User: The target is Leucine-rich repeat-containing N-terminal plant-type domain-containing protein, from Pentapetalae.

Target sequence: MNSLISLRRLDISFNKLTGSLPKLPPNLLEFALKANSLSGSLYNSSFDGLTQLEVVELSENSFSGTIQAWFFLLPSLQQVNFSNNSITRVEIWKPTNLNSDLVAVDLSFNKLEDNLPRNLSAYPLLSSLSLRYNRLRGPIPSEFSKKESLKRLFLDGNFLNGTPPEDFFSGKTSVSGSLGDNCLQRCPVSSELCLKSQKPSAICQQAYGGKPSIKCLLHYGE

Starting minibinder: MELTTFEKDGREYLLIEQDDGSELIIDLTPALEADGEDVEVENKYKNPDDDDDDWEEGSARVRLR

Every structure and binding outcome here is predicted rather than measured.

How does the first candidate, p.Leu3His/p.Ser59Glu, compare with this starting template?

Expert: It is predicted to bind worse. In the binder's first strand, Leu3 rests against target Pro22 and Pro25. His3 leaves Pro22 and hydrogen-bonds to the backbone of target Lys23, while Glu59 adds a backbone hydrogen bond to target Asn15. Lost packing elsewhere, including binder Leu14 against target Leu10, may outweigh these bonds.

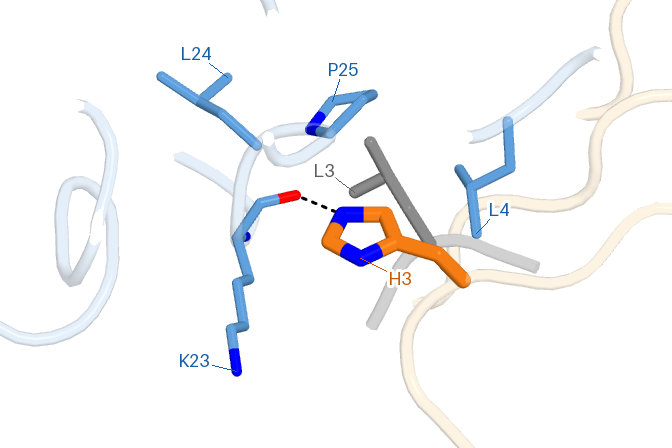
p.Leu3His, with the old binder overlaid on the new pose: old side chain gray, new orange, and target Leu4, Lys23, Leu24 and Pro25 blue. Only one of the repeated predictions is pictured each time, with dashes for its possible hydrogen bonds; the discussion ignores those that don't recur across predictions.

User: What does p.Arg65Asn do?

Expert: The modelled interface improves, and this becomes the template. The binder's terminal residue keeps its backbone pairing with target Ser6, and asparagine adds another hydrogen bond to that serine. A short, neutral amide may also suit the neighborhood of target Arg8 better than a positive charge.

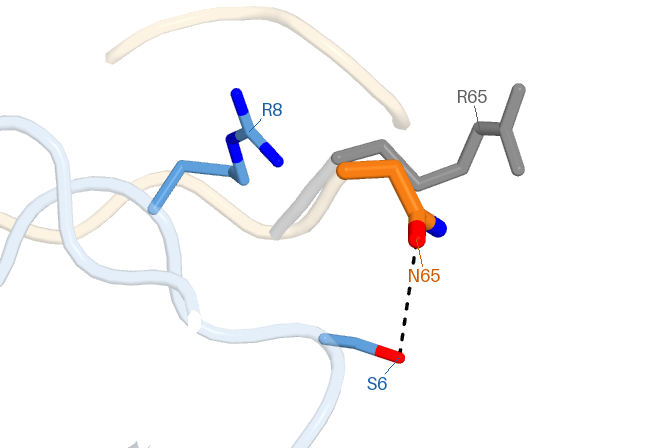
p.Arg65Asn beside target Ser6 and Arg8.

User: And p.Arg63Glu?

Expert: The predicted effect is negative. Both residues pair the backbone of the binder's fifth strand with target Arg8 and Arg9. Glutamate also lies against those arginines, but forms no salt bridge despite its opposite charge. The contacts do not explain the loss.

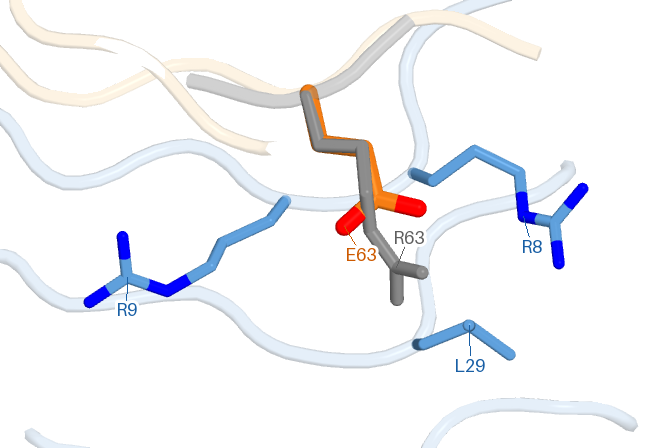
p.Arg63Glu with target Arg8, Arg9 and Leu29.

User: How does p.Leu28Pro/p.Leu64Gly fare?

Expert: It gives a large predicted loss. Binder Leu64 sits against target Ser6 and Leu7, whereas glycine only grazes the surface. Position 28 just brushes target Ser3 either way. Proline could disturb the binder's helix and glycine could loosen its fifth strand, but their effects cannot be separated.

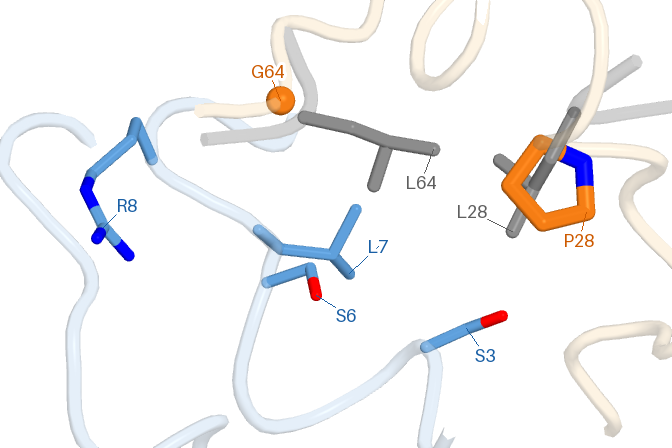
p.Leu28Pro/p.Leu64Gly near target Ser3, Ser6, Leu7 and Arg8.

User: What about p.Glu56Tyr/p.Arg63Ala?

Expert: The modelled interface deteriorates sharply. Binder Glu56 forms a salt bridge with target Lys16, which neutral tyrosine cannot replace. Ala63, in the same strand, retains the backbone bonds to target Arg8 and Arg9. The missing charge pair is a plausible cause, though removing Arg63 may contribute.

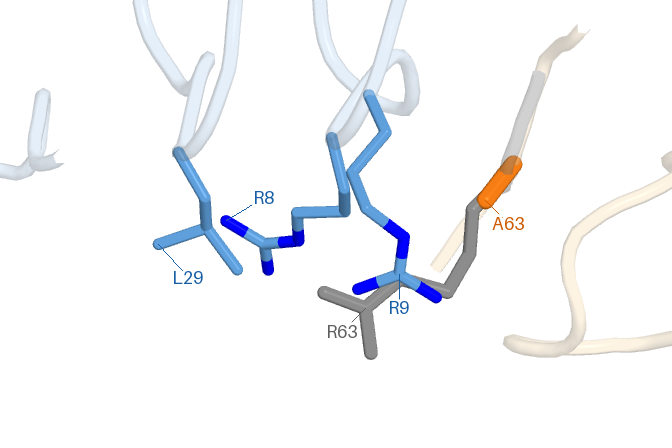
p.Arg63Ala with target Arg8, Arg9 and Leu29.

User: What happens with p.Leu24Ile/p.Asn43Leu?

Expert: This candidate is predicted to bind better, and both changes enter the template. In the fourth strand, Leu43 settles against target Asn15, which Asn43 scarcely reaches, and binder Ser59 gains a backbone hydrogen bond to the same residue. Third-strand Ile24 keeps target Leu17 but gives up Ile12 and Asn15. The new packing at 43 may be what helps, although the changes arrive together.

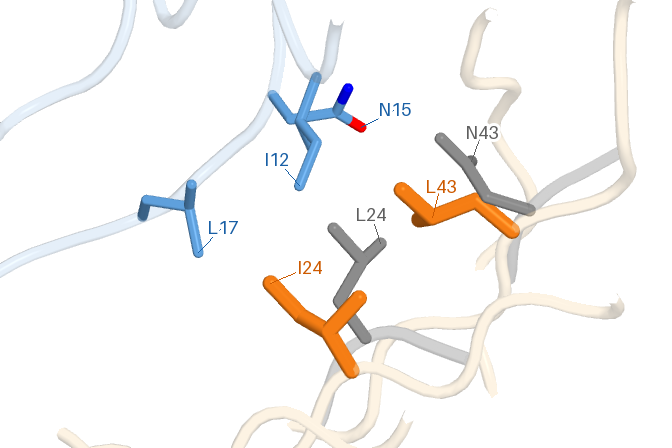
p.Leu24Ile/p.Asn43Leu with target Ile12, Asn15 and Leu17.

User: And p.Asp38Val/p.Leu43Asn?

Expert: The predicted effect is strongly negative. Valine at loop position 38 still touches target Arg9 but loses aspartate's salt bridge. Asn43 trades packing against target Asn15 for a hydrogen bond, and binder Ile16 parts from target Leu17. Either change could be costly.

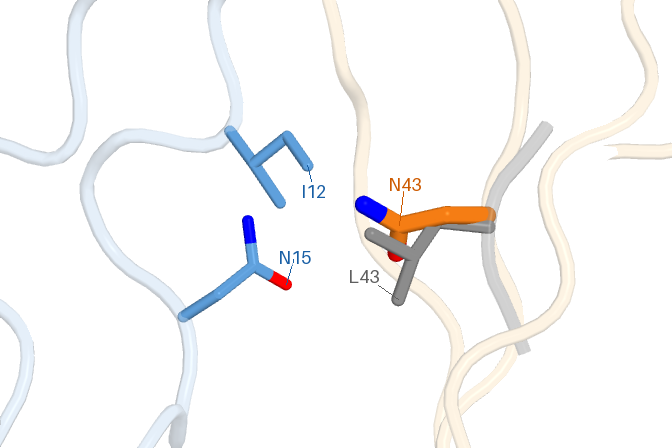
p.Leu43Asn beside target Ile12 and Asn15.

User: What does p.Leu43Lys do on its own?

Expert: It is predicted to bind far worse. Lysine touches and hydrogen-bonds to target Asn15, yet binder Ile16 and Ile26 lose their hold on target Leu17 and Ile12, respectively, and the bond from binder Ser59 disappears. This suggests that leucine supports a hydrophobic patch that accommodates a charge poorly.

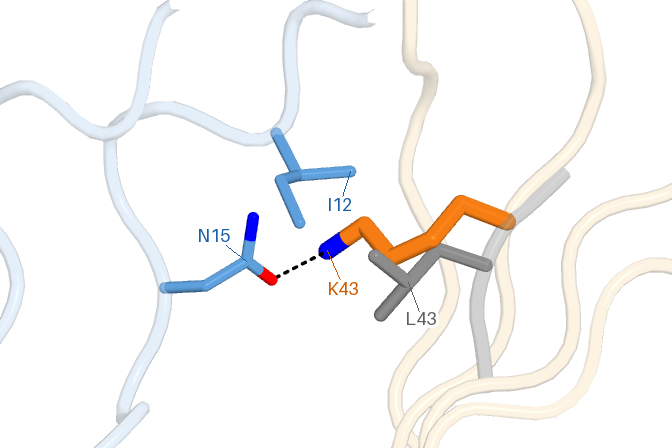
p.Leu43Lys beside target Ile12 and Asn15.

User: How about p.Leu28Phe/p.Gly58Asn?

Expert: The predicted effect is neutral, so the template stays. The larger Phe28 reaches from the helix to target Ser3 and Leu7. Asn58 hydrogen-bonds to target Asn15 and the backbone of Phe14, where glycine has no steady contact. Binder Thr5, Glu12 and Leu14 lose packing, perhaps cancelling those additions.

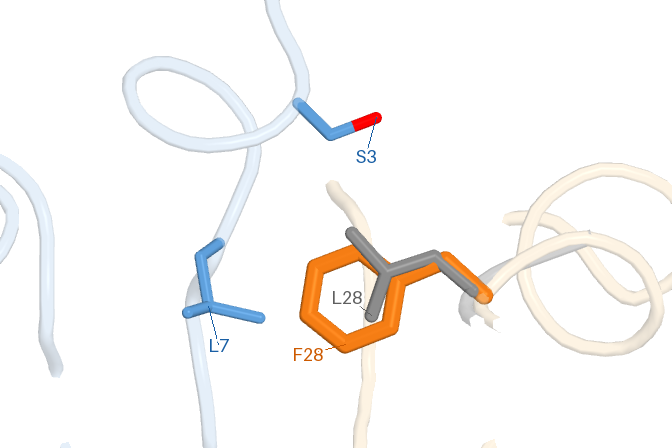
p.Leu28Phe with target Ser3 and Leu7.

User: What comes of p.Gln18Asn/p.Asp38Glu?

Expert: A predicted loss. Second-strand Gln18 lies against target Leu17 and hydrogen-bonds to target Thr18, while the shorter asparagine hardly reaches them. Glu38 keeps the negative charge but loses the salt bridge to target Arg9. Both changes preserve chemistry and alter length, so geometry probably matters.

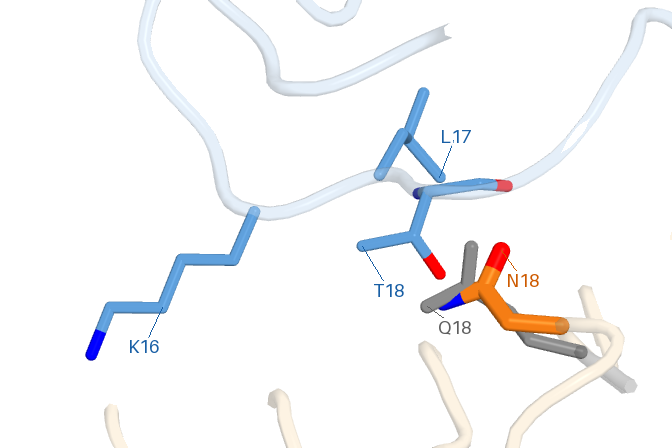
p.Gln18Asn near target Lys16, Leu17 and Thr18.

User: And p.Glu12Asp/p.Arg61Lys?

Expert: Predicted binding is about unchanged, and neither change is kept. The shorter Asp12, in the second strand, drops the hydrogen bond and packing with target Ser3. Lys61 preserves the backbone pairing with target Asp11 and adds packing there, but still places a positive charge near target Arg9. These differences may be minor or may offset each other.

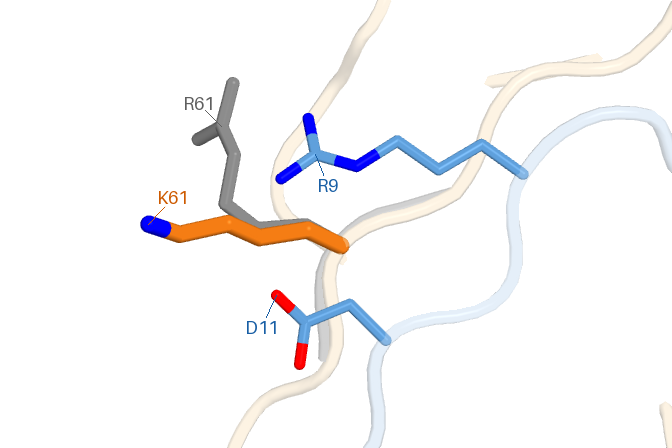
p.Arg61Lys with target Arg9 and Asp11.

User: How does p.Met1Arg/p.Leu3Phe compare?

Expert: The modelled interface holds level, leaving the template in place. Arg1 exchanges methionine's contact with target Pro22 for a backbone bond to target Lys23. Phe3 keeps both target prolines and extends to Leu10, Ile12 and Leu24, while binder Ile16 loses target Leu17. The ring appears to fit, without a net benefit in this pairing.

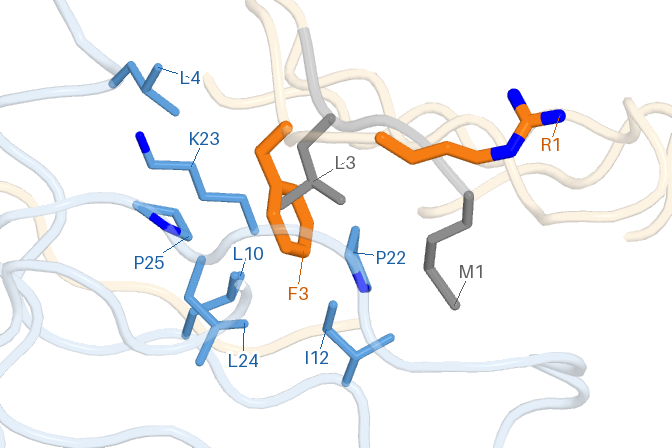
p.Met1Arg/p.Leu3Phe among target Leu10, Ile12, Pro22, Lys23, Leu24 and Pro25.

User: What about p.Asp38Trp/p.Glu56Tyr?

Expert: The predicted loss is large. The salt bridges to target Arg9 and Lys16 both vanish. Trp38 leans on target Arg9 and Asp11, and Tyr56 finds no stable partner. Aromatic bulk seems a poor substitute for these acids, even with a new bridge from binder Arg61 to target Asp11.

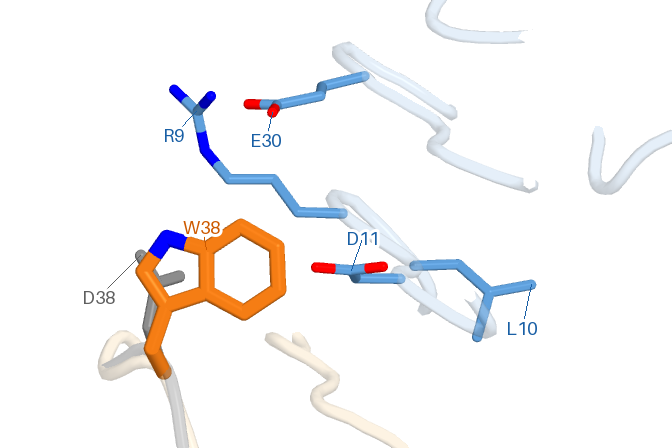
p.Asp38Trp with target Arg9, Leu10, Asp11 and Glu30.

User: And p.Gln18Thr/p.Leu64Ala?

Expert: A predicted gain, making this the template. Binder Thr18 leaves glutamine's partners, target Leu17 and Thr18, for target Pro22, while Ala64 only skims target Ser6 and Leu7. Binder Leu3 shifts from target Pro22 to Leu4 and Lys23. Threonine's methyl group may suit the proline ring and favor this seating, but neither change is isolated. A large side chain at 64 appears dispensable here.

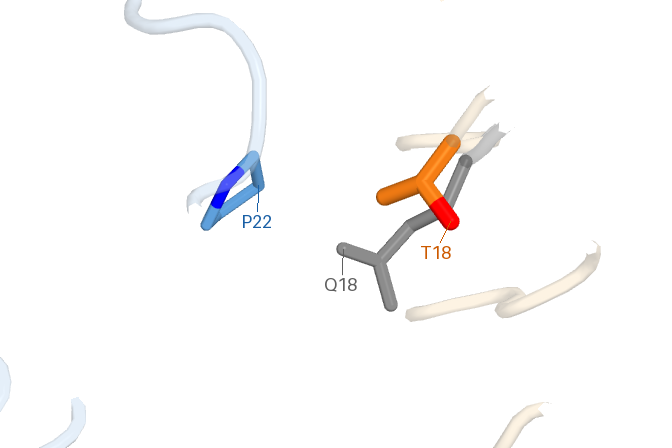
p.Gln18Thr beside target Pro22, with the old binder overlaid on the new pose.

User: What does p.Asn47Asp do?

Expert: The modelled interface deteriorates. From a binder loop, Asn47 hydrogen-bonds to the backbone of target Lys16 and Thr18 and nestles against Leu17 and Thr18. Aspartate keeps no steady contact. Its side chain is similar in shape but charged and unable to donate hydrogen bonds, which probably explains the difference.

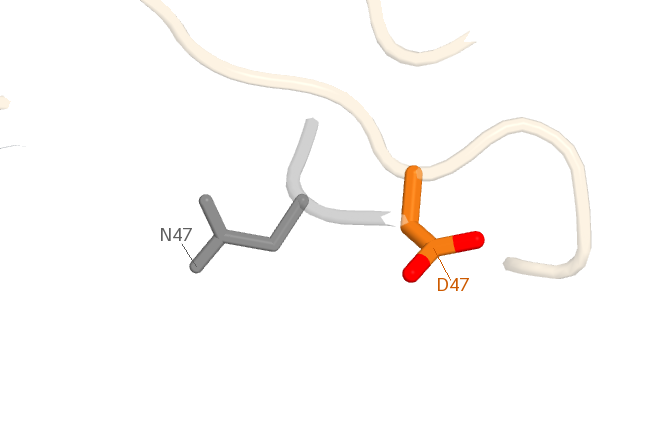
p.Asn47Asp, with the old binder overlaid on the new pose and no target residue near enough to draw.

User: How does p.Leu14Glu/p.Asn65Lys fare?

Expert: It is predicted to bind much worse. Second-strand Leu14 lightly touches target Leu4, Leu7 and Pro25, so glutamate brings charge into nonpolar surroundings, and binder Leu3 and Ile26 lose target Leu4 and Ile12. Lys65 keeps the backbone bond to target Ser6 but restores a positive charge near target Arg8. Either could contribute.

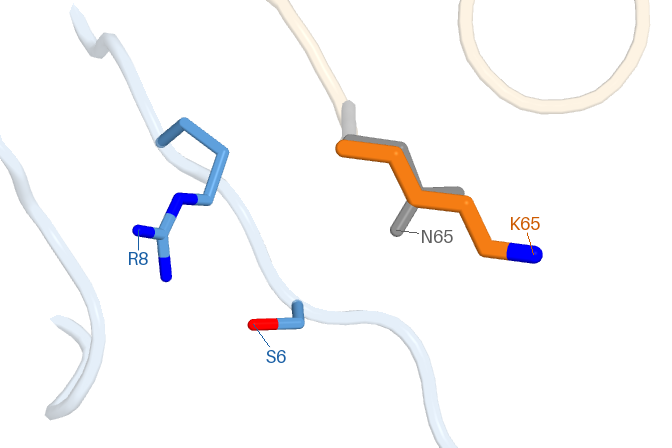
p.Asn65Lys beside target Ser6 and Arg8.

User: Which candidate is best overall?

Expert: The one carrying p.Gln18Thr/p.Leu24Ile/p.Asn43Leu/p.Leu64Ala/p.Arg65Asn. It is predicted to bind far better than the start, with a confidently modelled interface.

Its sequence: MELTTFEKDGREYLLIETDDGSEIIIDLTPALEADGEDVEVELKYKNPDDDDDDWEEGSARVRAN

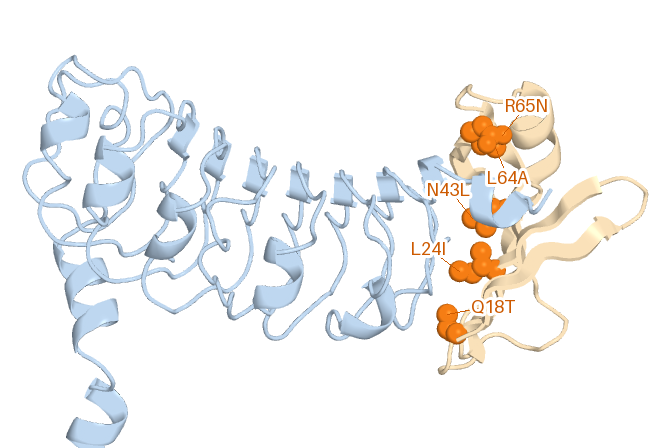
The whole complex, target pale blue and binder pale orange, with side chains that differ from the start as orange spheres.

User: What does this target want from a binder?

Expert: The predictions favor backbone pairing from binder positions 61, 63 and 65 to target Asp11, Arg9, Arg8 and Ser6, alongside a nonpolar face. On that face, binder Leu3 meets target Leu4 and Pro25, while binder Thr18, Ile24, Ile26 and Leu43 cover target Pro22, Leu17, Ile12 and Asn15.

Single changes give the clearest preferences in the binder: hydrophobic leucine over lysine at 43, a neutral amide at 47 and 65, and arginine over glutamate at 63. Paired changes suggest, less firmly, keeping the acids Asp38 and Glu56, whose partners are target Arg9 and, in earlier templates, Lys16. Threonine at 18 and alanine at 64 are favored together.

The same paired evidence cautions against charge at 14, aromatics replacing those acids, and a helix proline at 28 combined with a strand glycine at 64. Extra contacts alone do not ensure a predicted gain, especially when existing hydrophobic packing is lost in exchange.